Editing a minibinder against an E2 ubiquitin-conjugating enzyme

The starting design is a helical minibinder of 64 residues, set against a eukaryotic E2 ubiquitin-conjugating enzyme.

Target sequence: MVNCKNIALGVHVIFNEQDVFDIQADIEGPVDTPFQGGVFRCKLILPPQFPQIAPKGLFNTKIFHPNVSEKGEICVNTLKKDWNPLQWSLKNIFEVIKCLLIVPFPESSLNEEAGKLFMENYDEYFKRAKLLTGIYAIKQDGNVLKGNNQNVNDDAEKKNKLTQIQQKKENDQKKWLKRI

Starting binder sequence: MKELERRLLELVKRDEDYVFILIIYPTGKMTVEMAEEFIKRMEREGNPEFVEVLREVLEELKSQ

The predicted pose of the binder on its target:
Amino acid sequence: MVNCKNIALGVHVIFNEQDVFDIQADIEGPVDTPFQGGVFRCKLILPPQFPQIAPKGLFNTKIFHPNVSEKGEICVNTLKKDWNPLQWSLKNIFEVIKCLLIVPFPESSLNEEAGKLFMENYDEYFKRAKLLTGIYAIKQDGNVLKGNNQNVNDDAEKKNKLTQIQQKKENDQKKWLKRI
Amino acid sequence: MKELERRLLELVKRDEDYVFILIIYPTGKMTVEMAEEFIKRMEREGNPEFVEVLREVLEELKSQ
Repeated sequence: MVNCKNIALGVHVIFNEQDVFDIQADIEGPVDTPFQGGVFRCKLILPPQFPQIAPKGLFNTKIFHPNVSEKGEICVNTLKKDWNPLQWSLKNIFEVIKCLLIVPFPESSLNEEAGKLFMENYDEYFKRAKLLTGIYAIKQDGNVLKGNNQNVNDDAEKKNKLTQIQQKKENDQKKWLKRI
Repeated sequence: MKELERRLLELVKRDEDYVFILIIYPTGKMTVEMAEEFIKRMEREGNPEFVEVLREVLEELKSQ
């Protein structure tokens, strides 16, 4: 019996035993995609309705992709429709996300510009996605590049407005930690 | 930490693929039916230590 299985090819889970709600992975850009050579940090967000509603994926590394919003939110129709909390595991979720990098669904895009380029001018889509991979997803000593936003004042204001949502999530995590 | 939760954590540390079971149980959202299905799954996958802990979880759930 193999106890040290990779979660998936090119997907490396970062498990935090001190906060089991903190589920992250490094996803290597698949070969023959504009993401090849990049490493993309992905975090799972467990909604308050979990397990009835599937986790959401969030890329912390910027990526130009039809189904990933500017903020890194990942839209995966397969996960929403076929989620089964009794049968699905971390491997299943990350395989779906990796497959999305290989085969986007541009018709239901979260990034309209990427979706239009993908459908209407694939060469330009590829060039732009590859350029942004080189800027944001290439590391020199093993660290994944963090998201970069050059308008720091606007980002600080947006972070303050999101604090209420984060506080509720942290309260749920505190309840779990107190039971442990 | 509740003893069953600690035992689940130790099992998930060896195989993070099953972390959702560890999350669902302490939130109070695990039903008897869910525990039974998880036991069947762990039996099929050959995880006897998970089965042992989940049977204790199932007994706890039935006593509530």

The binder's first helix lies against target Phe15 and Glu17, and Asp17 in the following binder loop hydrogen-bonds to target Ser89, Leu90 and Lys91. From the second helix, Phe20 sits among target Phe50, Pro55, Trp83, Ser89, Leu90 and Ile93, while Ile23 meets target Val20, Phe21, Leu46 and Phe50. The next loop runs past target Pro48 to Pro51, and the third helix covers target Leu86 and Gln87.

All structures and changes in binding described here are computed, not measured. Each variant is made from the baseline, the best design so far, and compared with it. Edits always name binder residues.

1. Q: Would the Met34Gln variant outcompete the baseline for the target? A: No, it is predicted to lose by a wide margin. Met34, in the third helix, rests against target Leu86. With glutamine there, the binder has no reliable modelled position, so no new contacts can be read. A polar amide is probably a poor substitute for a greasy side chain beside leucine. The starting design remains the baseline.

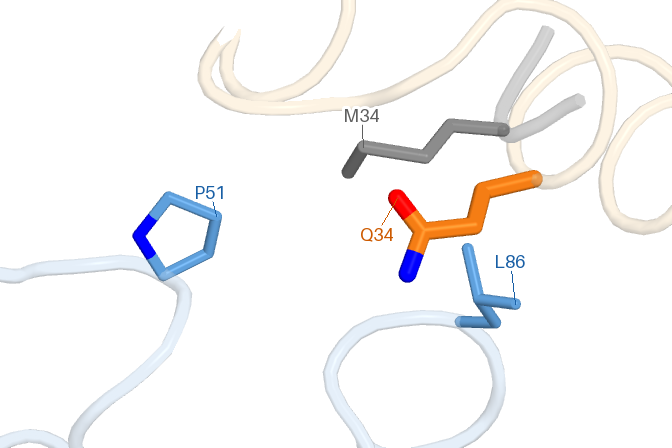
Met34Gln near target Pro51 and Leu86, with the variant laid onto the earlier pose; in the close-ups, old side chains are gray, new ones orange and target residues blue. Throughout, dashed lines are the polar contacts of just the one model drawn; a bond that most other predictions lack is treated as absent in the text.

2. Q: How does the variant with Tyr18Asn, Lys29Arg and Glu49Gly stack up against the baseline? A: Ahead of it in predicted binding. In the first loop, Asn18 grazes target Ser89, where tyrosine had no lasting contact. In the second loop, Arg29 keeps lysine's contact with target Pro51, though not its hydrogen bonds to the backbone of target Pro48 and Phe50. Position 49, in the fourth helix, stays off the interface. Elsewhere, binder Glu16 reaches target Val13 and binder Arg41 bonds to the backbone of target Gln87. No single edit can take the credit, and all three enter the baseline.

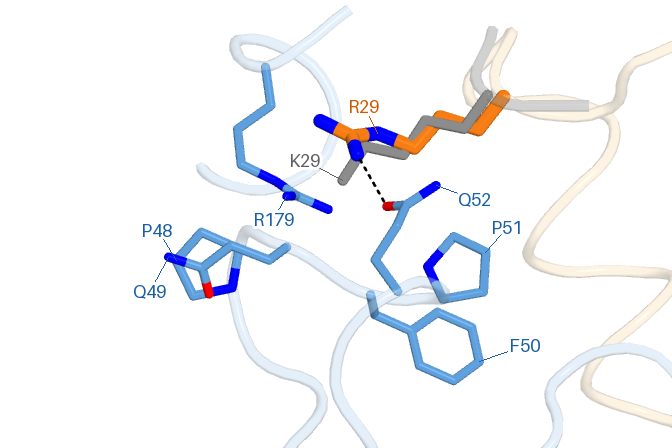
Lys29Arg beside target Pro48, Gln49, Phe50 and Pro51.

3. Q: Does Arg29Met leave binding intact? A: No, it is predicted to impair binding. Methionine lies against target Pro51 just as arginine does, so the contacts alone do not explain the loss. It lacks a positive charge and cannot donate side-chain hydrogen bonds, either of which may matter beside this target loop's backbone carbonyls. Arg29 stays.

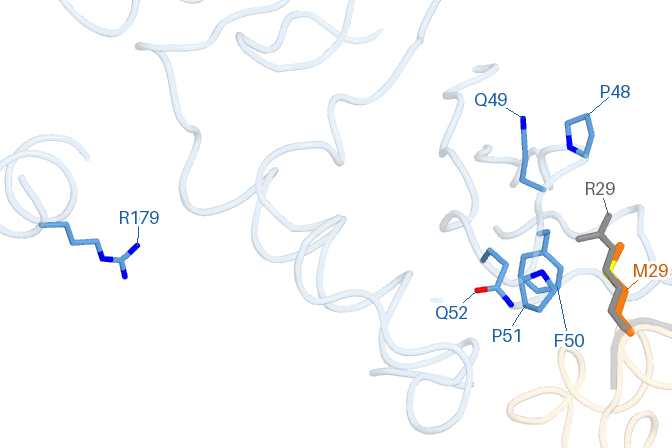
Arg29Met beside the target loop from Pro48 to Gln52.

4. Q: Would a variant carrying Lys13Ile, Arg29Gln and Glu37Met outcompete the baseline? A: No, the prediction puts it far behind. In the baseline, Lys13 in the first helix forms a salt bridge with target Glu17, Arg29 touches target Pro51, and Glu37 in the third helix touches target Leu86. The variant removes all three charges and finds no dependable placement on the target. The blame cannot be divided among the edits, and none is kept.

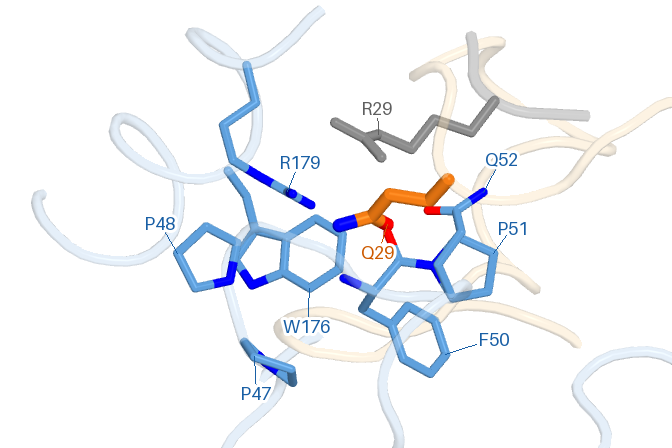
Arg29Gln near target Pro48, Phe50 and Pro51, with the variant laid onto the earlier pose.

5. Q: Where does Glu16Pro stand against the baseline on binding? A: It is computed to come out ahead. Glu16, in the first loop, lies against target Val13 and Phe15. Proline keeps both contacts and adds target Lys5. Its nonpolar ring plausibly suits the valine and phenylalanine better than an acid does, and its restricted backbone may steady the loop. Pro16 joins the baseline.

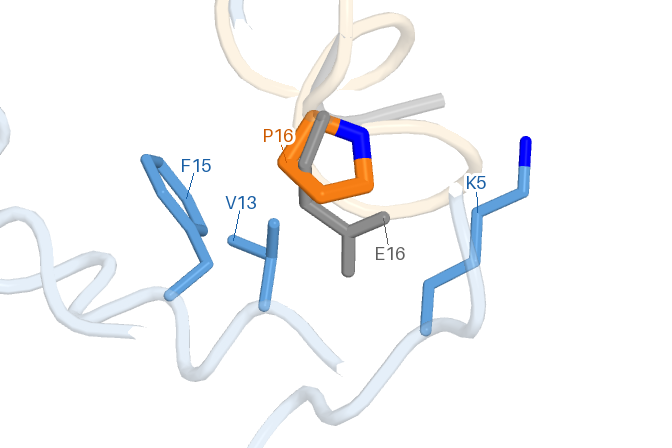
Glu16Pro with target Lys5, Val13 and Phe15.

6. Q: Is binding preserved with Asp15Leu? A: No, the predicted loss is large. Asp15, in the same loop, sits against target Lys5. Leucine makes no persistent contact with the target, and binder Pro16 loses its hold on Lys5 too. Aspartate may offer a favorable charge near the lysine or help shape the turn, and leucine would be ill suited to either job. Asp15 is retained.

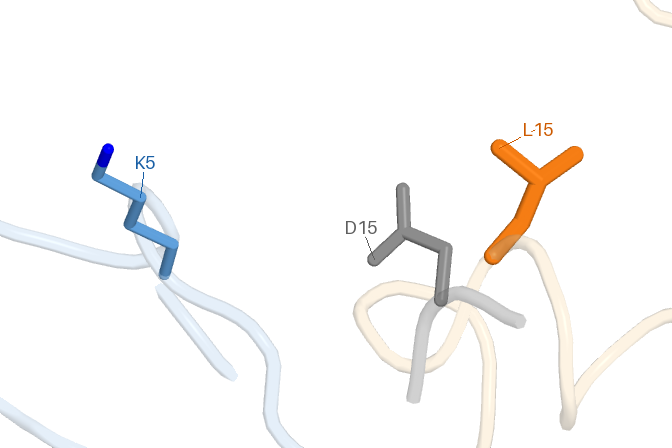
Asp15Leu near target Lys5.

7. Q: Would the variant combining Lys13Arg, Phe20Leu and Arg29Asn beat the baseline to the target? A: No, it is expected to lose. Arg13 keeps the salt bridge to target Glu17 but gives up lysine's packing against Phe15 and Glu17. Leu20 only brushes target Phe50, Trp83, Pro85 and Trp88, where phenylalanine was well seated. Asn29 keeps the bonds to the backbone of target Pro48 and Phe50 that Arg29 makes in the current baseline, but leaves Pro51. The binder also shifts, parting its Leu9 from target Phe15 and its Pro16 from target Lys5. An underfilled pocket at position 20 is a plausible cause, though not an isolated one. The baseline stands.

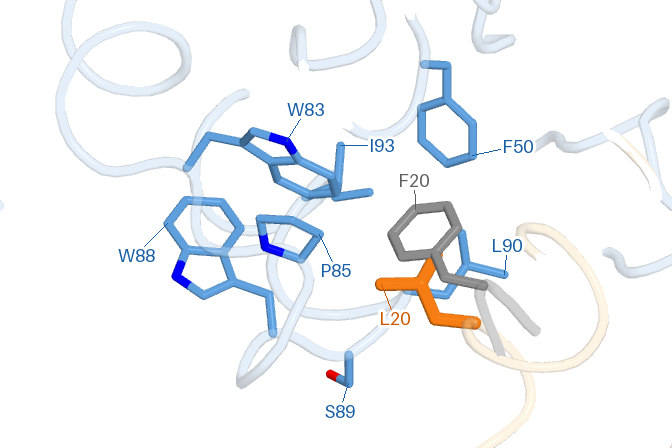
Phe20Leu among target Phe50, Trp83, Pro85, Trp88, Leu90 and Ile93.

8. Q: How does Phe38Tyr compare with the baseline? A: Predicted binding is roughly level. Either ring leans on target Leu86 from the third helix, and tyrosine's hydroxyl adds a hydrogen bond to the backbone of target Pro85. That bond may do little more than repay the cost of taking the hydroxyl out of water. Phe38 stays.

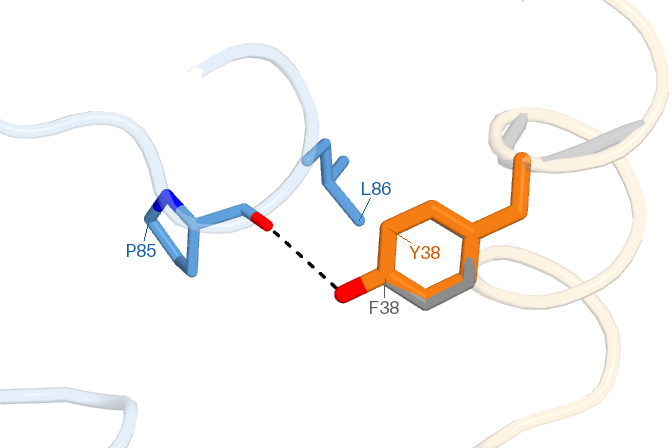
Phe38Tyr beside target Pro85 and Leu86, with the old binder laid onto the new pose.

9. Q: Does Val12Ile leave binding intact? A: Yes, essentially untouched in the prediction. Both branched, nonpolar side chains meet target Phe15 from the first helix, and the extra carbon finds no new partner. Binder Arg29 drops its bond to the backbone of target Pro48, at no evident cost. The baseline keeps Val12.

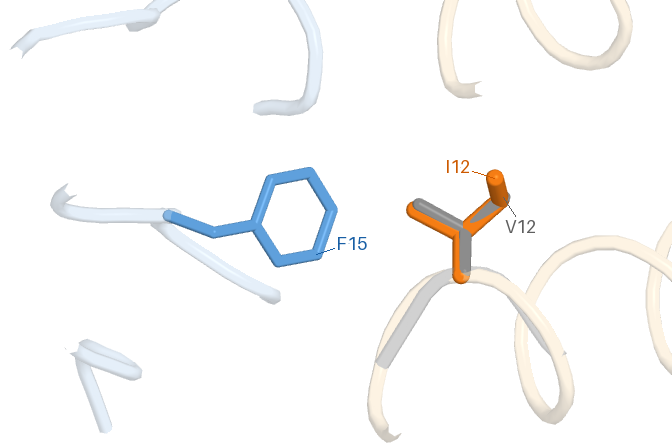
Val12Ile against target Phe15, with the old binder laid onto the new pose.

10. Q: Would the Met34Leu variant outcompete the baseline? A: No, it is predicted to lose heavily. Leucine still touches target Leu86, and the one contact lost is a hydrogen bond from binder Arg44 to target Gln87, which hardly explains so large a drop. Since both polar glutamine and nonpolar leucine fare badly here, the site seems to favor methionine's particular mix of a nonpolar surface and a flexible, unbranched chain. Met34 stays.

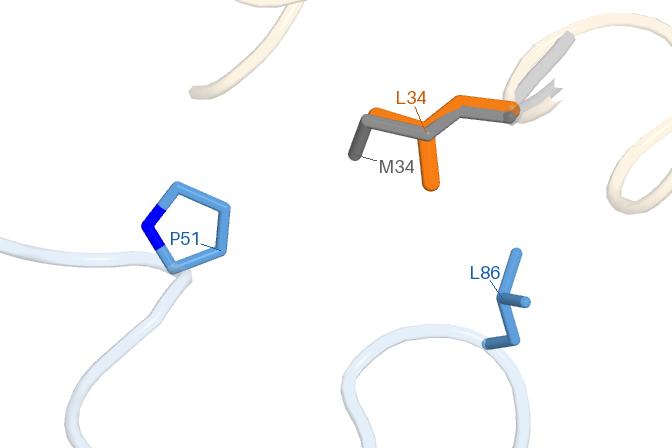
Met34Leu near target Pro51 and Leu86.

11. Q: How does Lys13Ser stack up against the baseline on binding? A: The two are modelled as about level. Lysine touches target Phe15 and forms a salt bridge with target Glu17. Serine gives up Phe15 but still contacts Glu17, now through a hydrogen bond. The charge pair appears dispensable, perhaps because surrounding water weakens it. The edit is not carried forward.

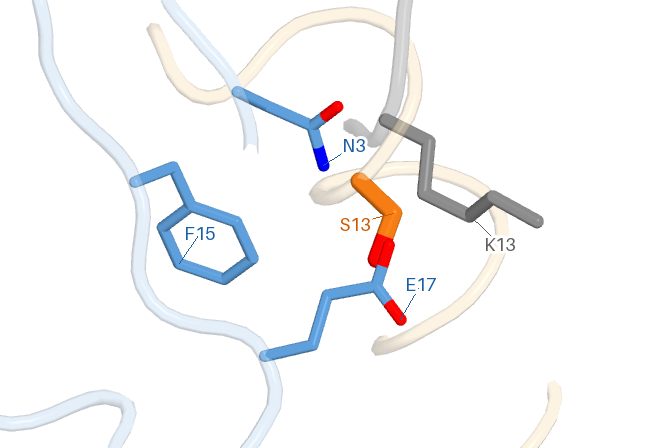
Lys13Ser near target Asn3, Phe15 and Glu17.

12. Q: Does binding come through Phe20Tyr intact? A: No, it is predicted to suffer badly. Tyrosine keeps target Phe50, Leu90 and Ile93 and reaches target Ile23, but loses Pro55, Trp83 and Ser89. Binder Val19 also leaves target Leu90, binder Ile24 leaves target Phe50, and binder Arg41 loses its bond to the backbone of target Gln87. This largely nonpolar pocket probably cannot house a hydroxyl without the ring moving and unsettling its neighbors. Phe20 is kept.

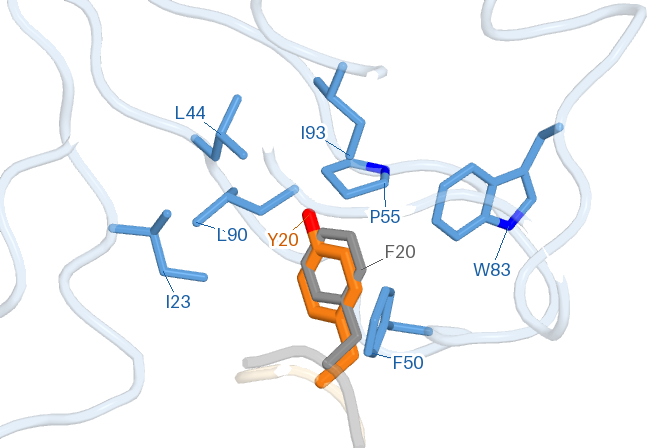
Phe20Tyr among target Ile23, Phe50, Pro55, Trp83, Leu90 and Ile93.

13. Q: Would the Pro26Lys variant win the target from the baseline? A: Yes, by prediction it would. Pro26, late in the second helix, has no regular partner on the target, whereas lysine lies against target Val20 and Phe21. Binder Thr27 now reaches Phe21 too, and the backbone of binder Arg14 bonds to target Lys5. Lysine's hydrocarbon stem can cover a nonpolar patch while its charge stays in water, and removing proline may also let the helix end more regularly. Lys26 enters the baseline.

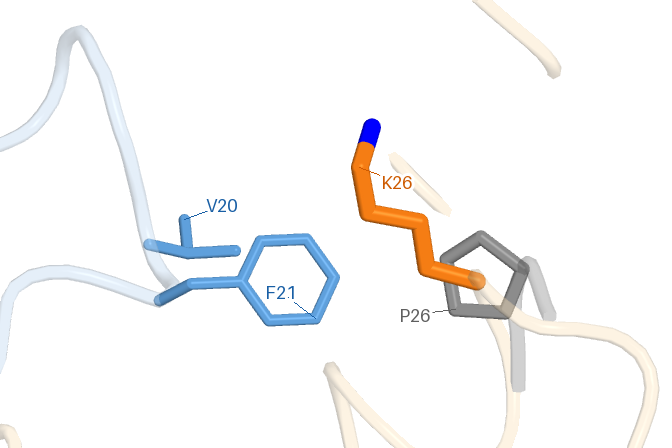
Pro26Lys beside target Val20 and Phe21.

14. Q: How does the variant with Val12Met, Ile23Glu and Lys26Arg measure up to the baseline? A: It falls behind in predicted binding. Met12 only skims target Phe15, on which valine rested. In the binder's second helix, Glu23 keeps target Phe21, Leu46 and Phe50 but loses Val20, and Arg26 lets go of both Val20 and Phe21. An acid among nonpolar residues is a likely liability, but every edit thins the packing and none is tested alone. All three are dropped.

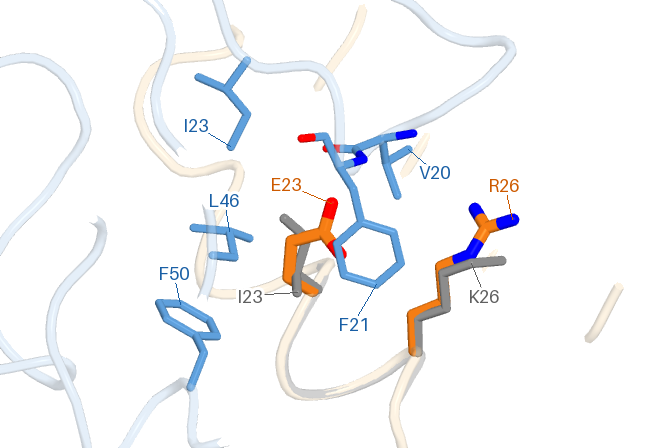
Ile23Glu and Lys26Arg near target Val20, Phe21, Leu46 and Phe50.

15. Q: Does Lys13Met leave binding intact? A: Yes, computed binding is much the same. Methionine cannot form lysine's salt bridge with target Glu17, but it lies against both Glu17 and Phe15, and binder Val19 also gains contact with target Phe15. As with serine, the charge seems unnecessary, and here added packing may offset its loss. Lys13 remains.

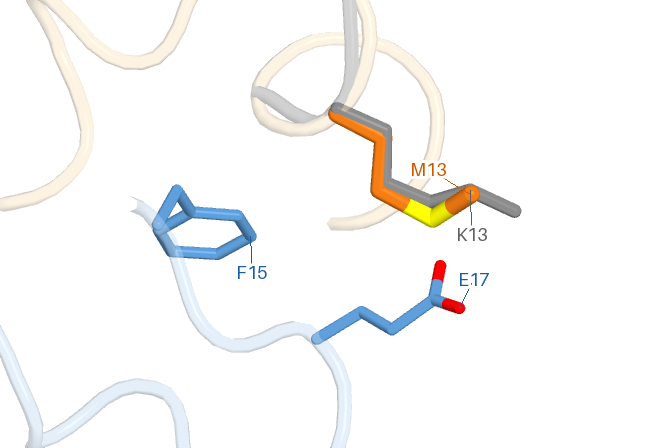
Lys13Met with target Phe15 and Glu17.

16. Q: Would the Arg44Phe variant outcompete the baseline? A: Plausibly not; the prediction has them evenly matched. Arg44, in the third helix, hydrogen-bonds to target Gln87, while phenylalanine finds no stable contact. This bond seems to be worth little, which also makes its loss an unlikely explanation for the Met34Leu result. The baseline is unchanged.

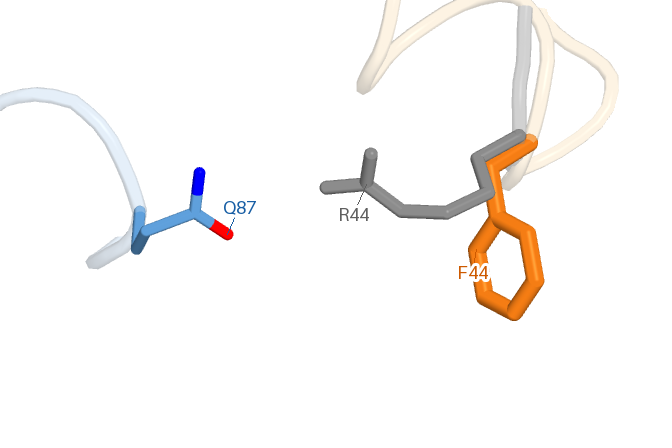
Arg44Phe near target Gln87.

17. Q: How does Lys13Tyr stack up against the baseline? A: Roughly level in predicted binding. Tyrosine loses the salt bridge but still touches target Glu17, and it gains both packing and a backbone hydrogen bond with target Asn3. Binder Arg14 loses its backbone bond to target Lys5. Position 13 thus appears to accept small polar, nonpolar and aromatic side chains alike. Lys13 stays.

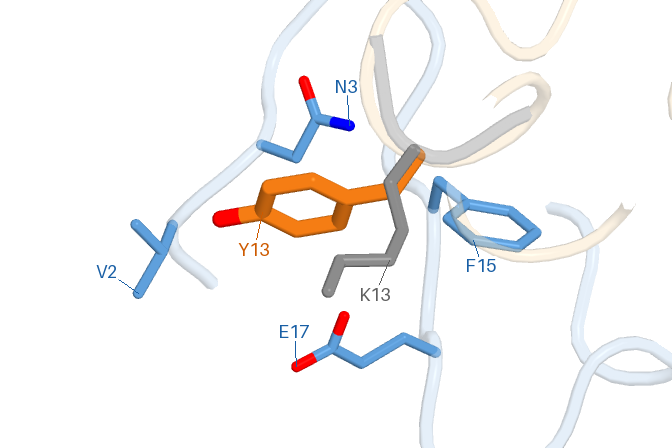
Lys13Tyr near target Val2, Asn3, Phe15 and Glu17.

The best design overall is variant 13, which carries Glu16Pro, Tyr18Asn, Pro26Lys, Lys29Arg and Glu49Gly. It is predicted to bind far better than the starting design, and its interface is modelled with confidence.

Final binder sequence: MKELERRLLELVKRDPDNVFILIIYKTGRMTVEMAEEFIKRMEREGNPGFVEVLREVLEELKSQ

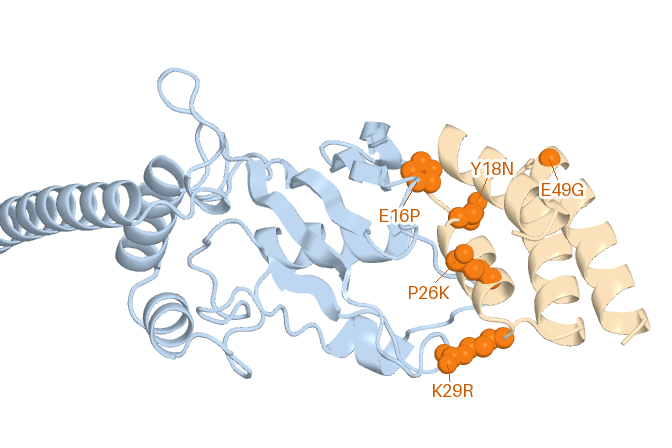
The whole final complex, with the target pale blue, the binder pale orange and side chains that differ from the start as orange spheres.

What does this target want from a binder? The predictions favor a nonpolar center, with phenylalanine at binder position 20 filling the pocket formed by target Phe50, Pro55, Trp83, Leu90 and Ile93. Beside it, they favor methionine at 34 against target Leu86 and, less certainly, isoleucine at 23 over target Val20, Phe21, Leu46 and Phe50.

Around that center, they favor aspartate at binder position 15 and proline at 16, near target Lys5, Val13 and Phe15; lysine at 26 across target Val20 and Phe21; and arginine rather than methionine at 29 beside target Pro51. Binder Asp17 keeps its hydrogen bonds to target Ser89, Leu90 and Lys91, but no edit tests it. There is latitude at binder positions 13 and 44, and for the conservative swaps Val12Ile and Phe38Tyr, none of which brings a predicted gain.

The predictions argue most strongly against tyrosine at binder position 20, glutamine or leucine at 34, and leucine at 15. Leucine at 20 and glutamate at 23 are also suspect, though each appears only alongside other edits.